# Mutations in a minibinder against a Nocardia ESAT-6-like protein

Target, an ESAT-6-like protein from Nocardia: MSDHMLYDEATMTELFNNLNENYAKLQQEGENLETAAAKLSQAWEGNAALAGFTTVKSKWDNEFGDTLVILNKVAAAVENALQRALGTDQKIGDGFSF

Starting minibinder: SVRARAEELAREYLGISEESSRRARRVERALERFARGEGGAPELASLGQRYAEAFVEASERFFDRLAAIPPDERAEVMRELLRLLEEGRR

The predicted pose of the binder on its target:
């Protein structure tokens, strides 16, 4: 008999789906910030501030990429746990039932 | 003042970077515990979600503040901000 809810297929699938949704939301927010940055660049055209803004934006792009890497690592770990739970559940159901 | 605004912006940016590093280390430790069977997937997912949400919220706030720099101060604030960020990396 299963003794922990962490391997419940529905719960693990929901966790994995939520992480994928968060990844997609993070990518959308990055695109929204790119759009806002483009508007700032247009308003700041011909101003020394534009060069500074571009440099700061580049630094932010690096941090954003690092954030995506970390979230991908979490998603991969949860996916691996889901696959193990499915294999364990199937093996127990198939191999032990009879 | 220009200097005060640039200093506040630099603290905010560097704070985002420091907090991101702290959260990344927490997630990496949670990943290692999870690999050893010592942690649960819900805890790991929660840490990753909070990490992503915190970064997005802080980033939106920071860019809003950049956009709010008065037009006549933009060039000087951004120049000073870059200088402070380069000092903070040292």
């Amino acid at each position: 008999m299963s003794d922990h809810m962490l391997y419940d297929e529905a719960t693990m699938t929901e966790l994995f789906n939520n992480l994928n949704e968060n990844y997609a939301k993070l990518q959308q927010e990055g695109e929204n910030l790119e759009t806002a940055a483009a508007k700032l660049s247009q308003a700041w055209e011909g101003n020394a501030a534009l060069a500074g803004f571009t440099t700061v934006k580049s630094k932010w792009d690096n941090e954003f990429g690092d954030t995506l890497v970390i979230l991908n690592k979490v998603a991969a770990a949860v996916e691996n746990a889901l696959q193990r739970a499915l294999g364990t559940d199937q093996k127990i159901g198939d191999g032990f039932s009879f | 003042s220009v200097r005060a605004r640039a200093e506040e912006l630099a603290r905010e940016y560097l704070g985002i970077s420091e907090e991101s590093s702290r959260r990344a280390r927490r997630v990496e430790r949670a990943l290692e515990r999870f690999a050893r069977g010592e942690g649960g997937a819900p805890e790991l997912a929660s840490l990753g979600q909070r990490y992503a949400e915190a970064f997005v919220e802080a980033s939106e706030r920071f860019f809003d503040r950049l956009a709010a720099i008065p037009p006549d101060e933009r060039a000087e604030v951004m120049r000073e901000l870059l200088r402070l960020l380069e000092e903070g990396r040292r």

The site runs along the target's helices. It combines nonpolar and aromatic residues, including L15, W44, F53, W60, I70 and V74, with charged ones such as E29, K59, E63 and K73. The binder meets it with three helices, the second lying along much of its length. All structures and binding effects described here are computed, not measured.

Each design is made from, and compared with, the best one so far, called the template. Mutations always refer to the binder.

## R74A

R74, in helix 3, rests against target W44. With alanine there, the design ranks far better and becomes the template. A74 still contacts W44, while binder Y13 gains a hydrogen bond to the target W60 backbone, Y51 gains one to target T67, and L31 reaches target V74. Removing a long, charged side chain may let the whole binder seat more closely.

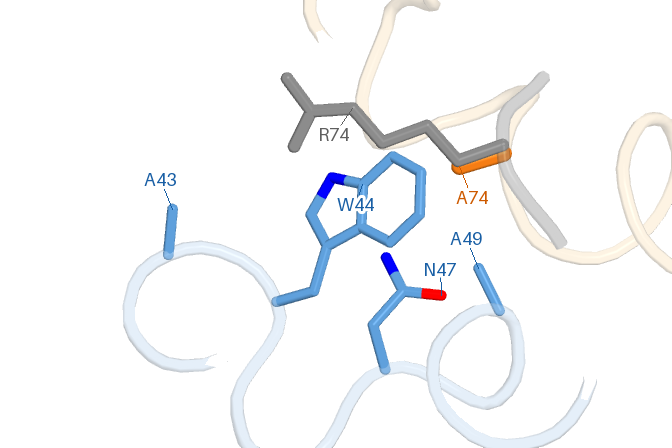
R74A beside target A43, W44, N47 and A49, with the old side chain gray, the new one orange and target residues blue. Throughout, dashed lines are the polar contacts of just the one model drawn; the text follows the consensus of the predictions, so the two can differ.

## F34H + A75M

F34, in helix 1, covers target A77 and A81, and A75, in helix 3, faces target A48 and A49. The pair is predicted to destabilize the complex and is dropped. M75 keeps both neighbors, but H34 only grazes A77, and binder E28 loses its salt bridge to target K73. Polar histidine may suit this nonpolar patch poorly, though methionine's bulk could also be responsible.

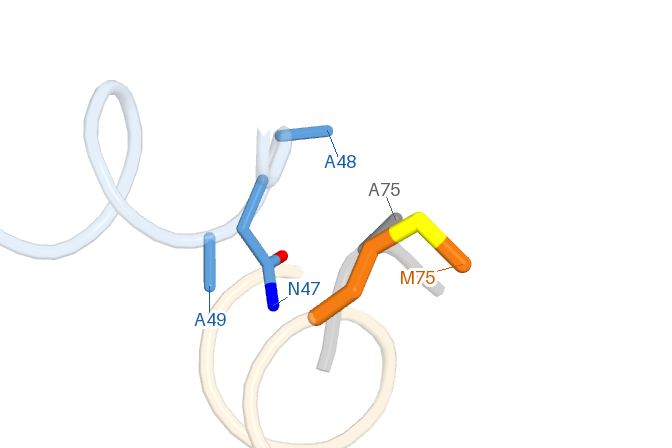
A75M with target N47, A48 and A49.

## G48A

G48, in helix 2, makes only marginal contact with target L71 and V74. Alanine ranks better and is carried forward. Its methyl group meets V74, although binder L31 loses that contact and the salt bridge from binder E28 to target K73 disappears. Alanine probably fills a small gap, and it also favors a helix more than glycine does.

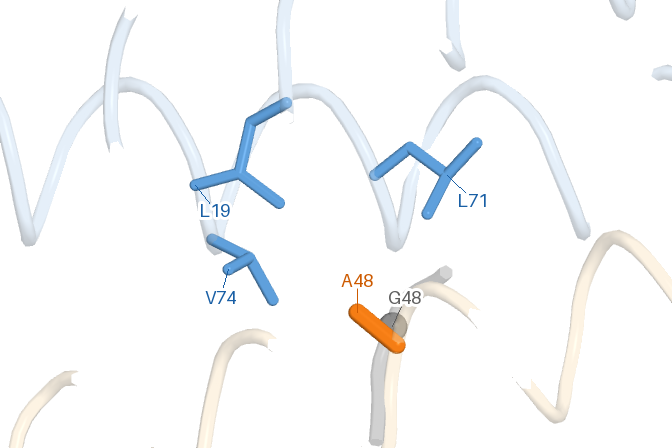
G48A with target L19, L71 and V74.

## E38K

The loop residue E38 just brushes target M1. Reversing its charge leaves the ranking about the same, and the template stands. K38 finds no lasting partner, which suggests that this position lies outside the working interface.

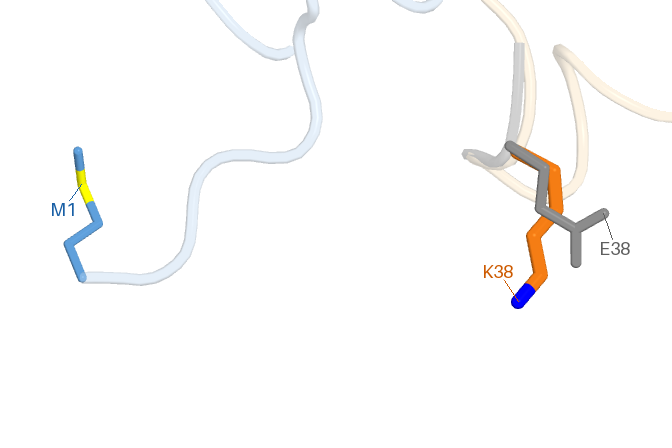
E38K near target M1.

## I16L + A52M

I16, in helix 1, has no persistent target contact, while A52, in helix 2, touches target L71. Together the mutations are predicted to stabilize the complex, and both join the template. L16 remains off the interface, but M52 spans target N22, K25 and L71. Binder F34 picks up target F98, and L31 replaces A48 against target V74. Methionine's flexible reach is the likelier cause, although neither mutation is tested alone.

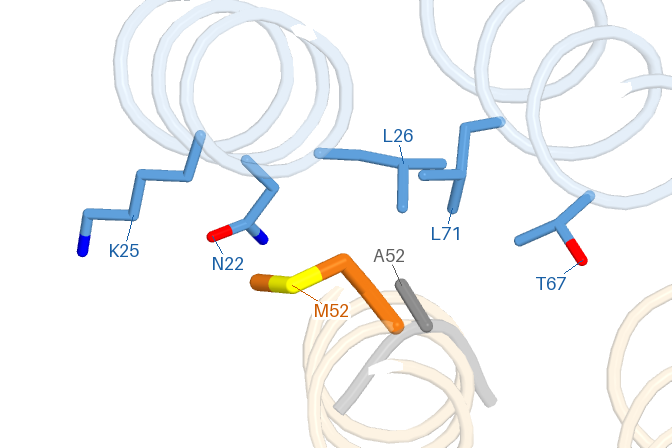
A52M among target N22, K25, L26, T67 and L71.

## A45V

A45, in helix 2, sits against target L19. Valine ranks level with the template and is not kept. It adds target L15, but binder F34 parts from target F98 and M52 from target K25, so gains and losses may cancel.

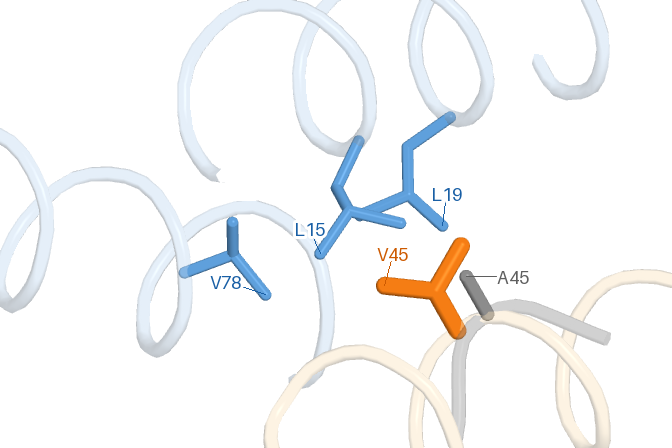
A45V with target L15, L19 and V78.

## P42E

P42, near the start of helix 2, contacts target Y7. The ranking hardly moves with glutamate, so proline stays. E42 gives up Y7 and only skims target T11, implying that the proline contact contributes little.

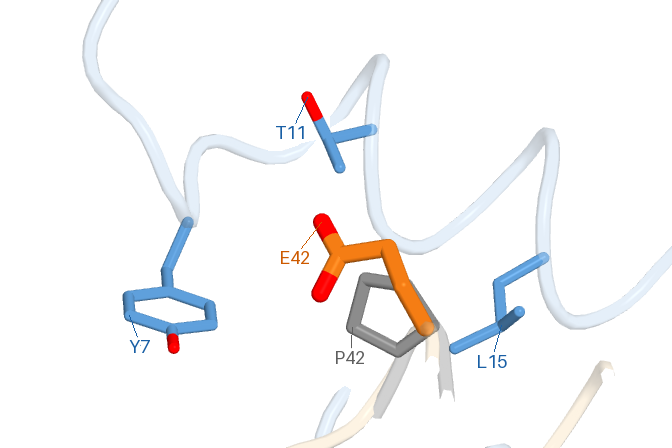
P42E with target Y7, T11 and L15.

## M52F + A75L

M52 lies against target N22, K25 and L71, and A75 against target A48 and A49. This design ranks worse and is set aside. F52 adds target L26, but L75 loses A49, and binder L31, F34 and A45 each lose a nonpolar contact. Either the rigid ring or the larger residue at 75 may wedge the surfaces apart.

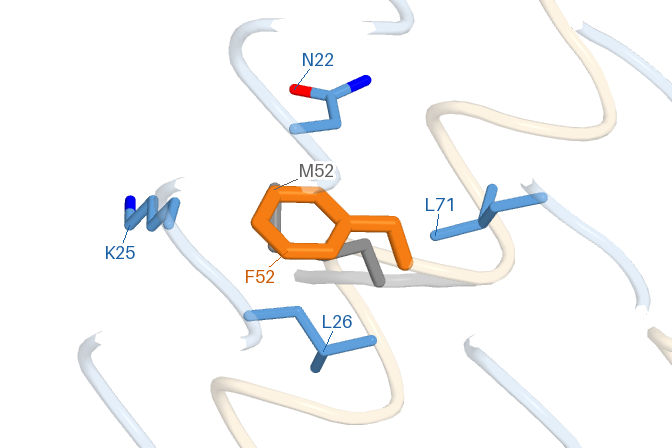
M52F with target N22, K25, L26 and L71.

## L66M

L66, in helix 2, leans on target F53. No appreciable change in stability is predicted for methionine, and leucine is retained. M66 makes the same contact, so either nonpolar side chain seems adequate.

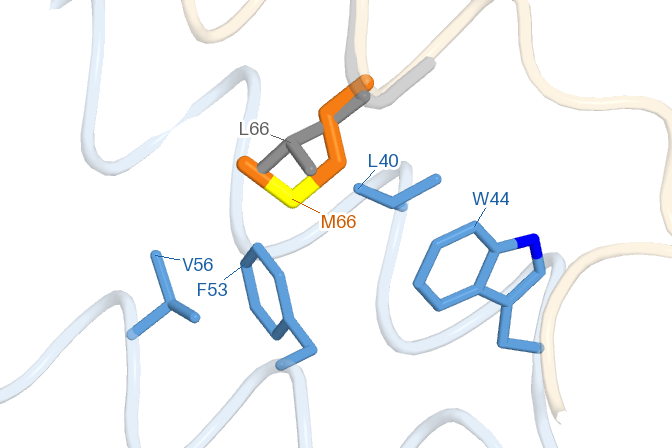
L66M with target L40, W44, F53 and V56.

## Q49R

Q49, in helix 2, lies alongside target N22. Arginine ranks about equally and is not adopted. It keeps the N22 contact but forms no salt bridge, so the added charge apparently goes unused.

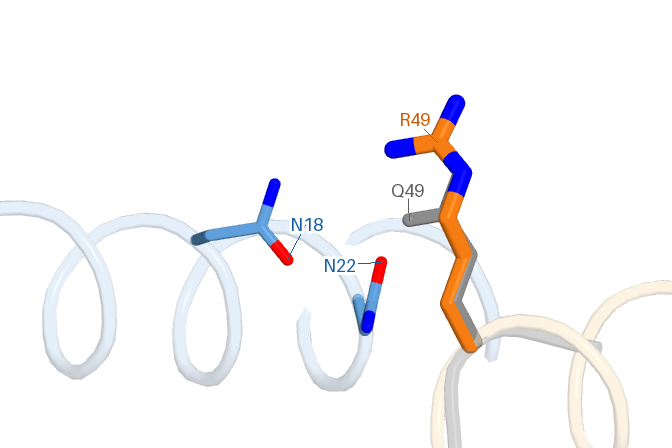
Q49R near target N18 and N22.

## A24G

A24, in helix 1, is at the fringe of target I70. Glycine makes no real difference to the ranking, and the template is unchanged. G24 is similarly peripheral, while binder Y51 gains target L71. The lost methyl group probably does little at the interface.

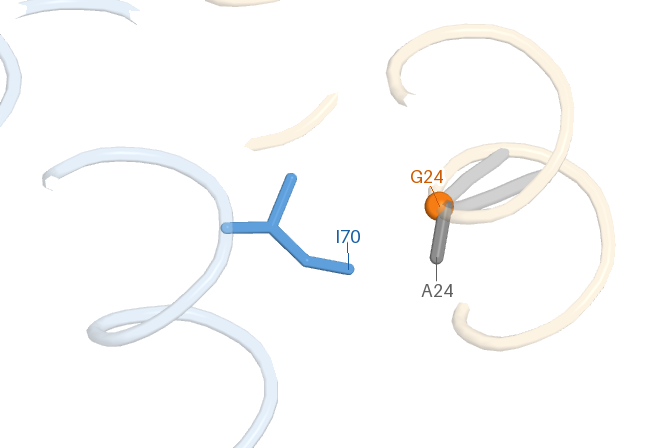
A24G near target I70.

## R23L + E60R

R23, in helix 1, makes no sustained target contact, and E60, in helix 2, sits close to the like-charged target E29. The design ranks alongside the template, and neither mutation is kept. L23 stays clear of the target, R60 forms a salt bridge with E29, and binder E28 pairs again with target K73. Solvent exposure may limit the value of these bridges, or contacts lost by binder L31 and F34 may offset them.

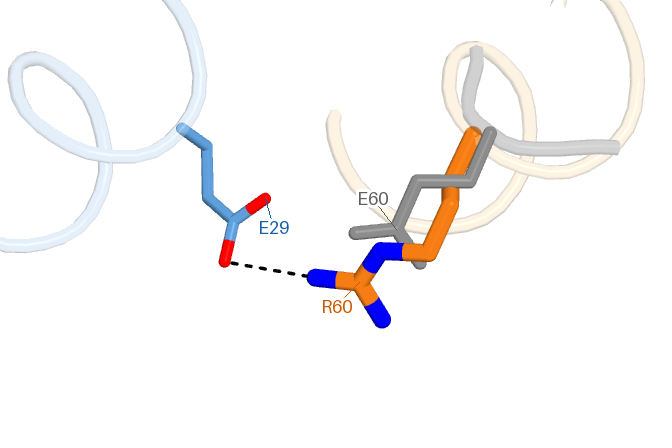
E60R with target E29.

## P71K + E86Y

In helix 3, the backbone of P71 hydrogen-bonds to target N47, while E86 has no consistent partner in the template. Predicted stability is essentially unchanged, so both original residues remain. K71 preserves the N47 bond and adds one to the target A43 backbone, and Y86 meets target K59. The contacts do not explain why these additions bring no gain.

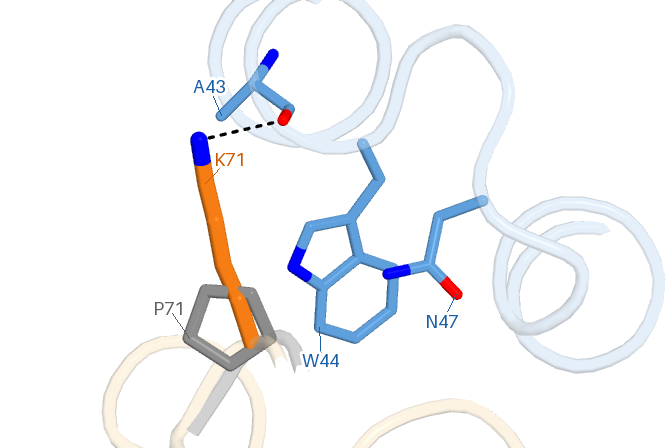
P71K with target A43, W44 and N47.

## S17T

S17, in helix 1, hydrogen-bonds to target E63. Threonine ranks neither better nor worse and is passed over. It touches E63 without the hydrogen bond, suggesting that the bond is dispensable or that packing compensates.

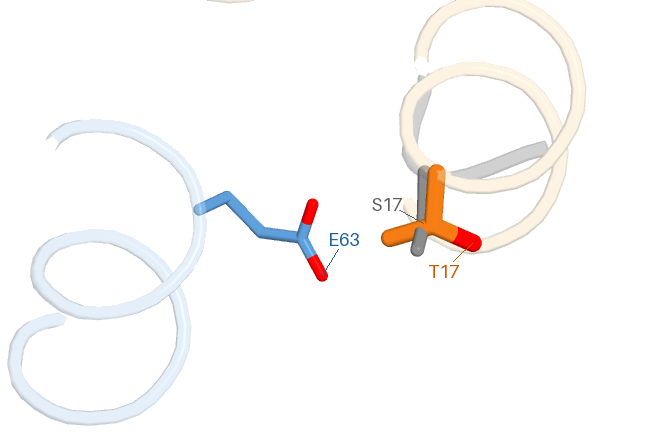
S17T with target E63.

## M78L

M78, in helix 3, nestles among target W44, A49, G52, F53 and V56. The leucine design ranks much like the template, which keeps methionine. L78 no longer reaches V56 but holds the other contacts, apparently filling enough of this nonpolar pocket.

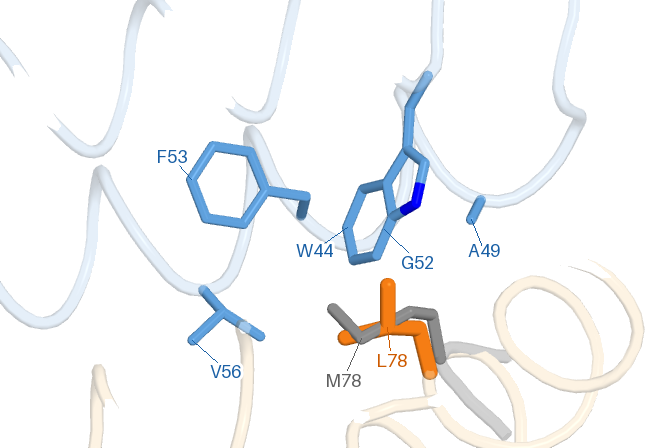
M78L among target W44, A49, G52, F53 and V56.

## I69L

I69, in the loop before helix 3, presses against target W44. Leucine is predicted to destabilize the complex and is not taken forward. L69 loses W44, although binder P71 now touches it, and binder Y13 loses its hydrogen bonds to the target K59 and W60 backbones. Moving the side-chain branch may shift the loop and, with it, the binder's seating.

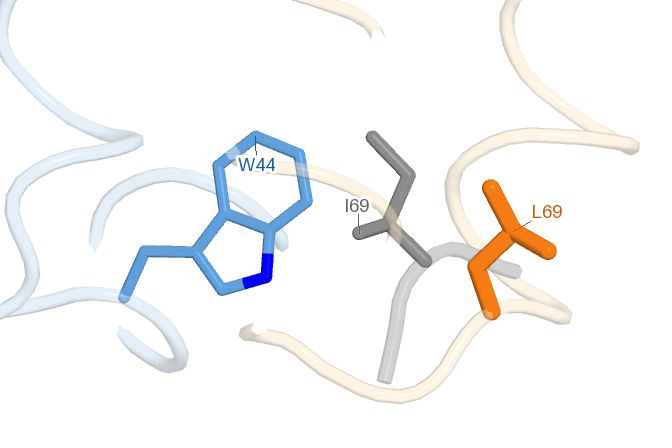
I69L with target W44.

## A41Y

A41, in helix 2, abuts target M12. Tyrosine ranks worse, so alanine remains. Y41 extends to target T11 and L15, but binder F34, A45 and M52 lose target F98, L19 and K25, respectively. The large ring probably props this end of the binder away from the target.

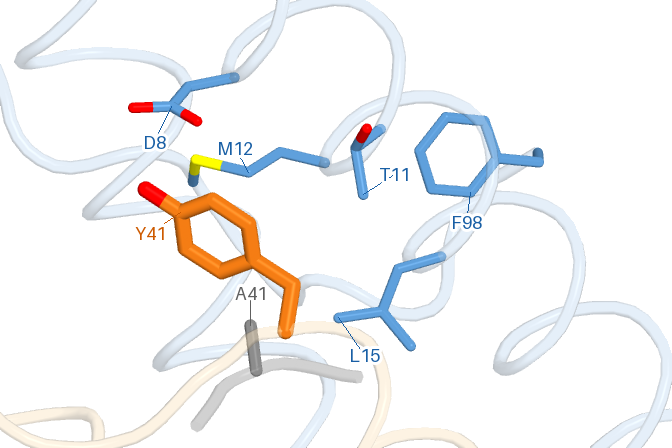
A41Y with target D8, T11, M12, L15 and F98.

## The final design

The best design carries I16L + G48A + A52M + R74A. It ranks far better than the starting binder, and its interface is predicted with confidence.

Final sequence: SVRARAEELAREYLGLSEESSRRARRVERALERFARGEGGAPELASLAQRYMEAFVEASERFFDRLAAIPPDEAAEVMRELLRLLEEGRR

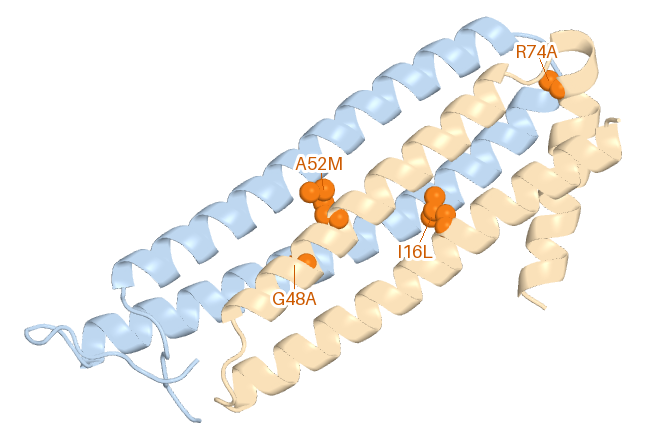
The final complex, with the target pale blue, the binder pale orange and side chains that differ from the start as orange spheres.

## What the predictions favor

The modelled interface is a long, mostly nonpolar seam. Binder F55 and F63 flank target W60, M78 fills the pocket by target W44 and F53, and F34 covers target A77, V78, A81 and F98. Binder Y13 and Y51 add hydrogen bonds to the target K59–W60 backbone and T67. Of these binder positions, 13, 51, 55 and 63 are never mutated, so their importance is inferred from contacts alone.

Beside target W44, the predictions strongly favor alanine over arginine at binder position 74, and they prefer isoleucine to leucine at 69. Alanine is also preferred to glycine at 48, near target V74. Methionine at 52, introduced together with L16, appears to suit the stretch between target N22 and L71. Positions 66 and 78 accept either leucine or methionine.

The predictions argue against a large ring at binder position 41. They also disfavor F34H + A75M and M52F + A75L, which makes bulk at 75 suspect, though unproven. Charge changes and extra polar contacts at the margins bring no predicted gain. Overall, this target appears to reward side chains sized to let the entire seam close.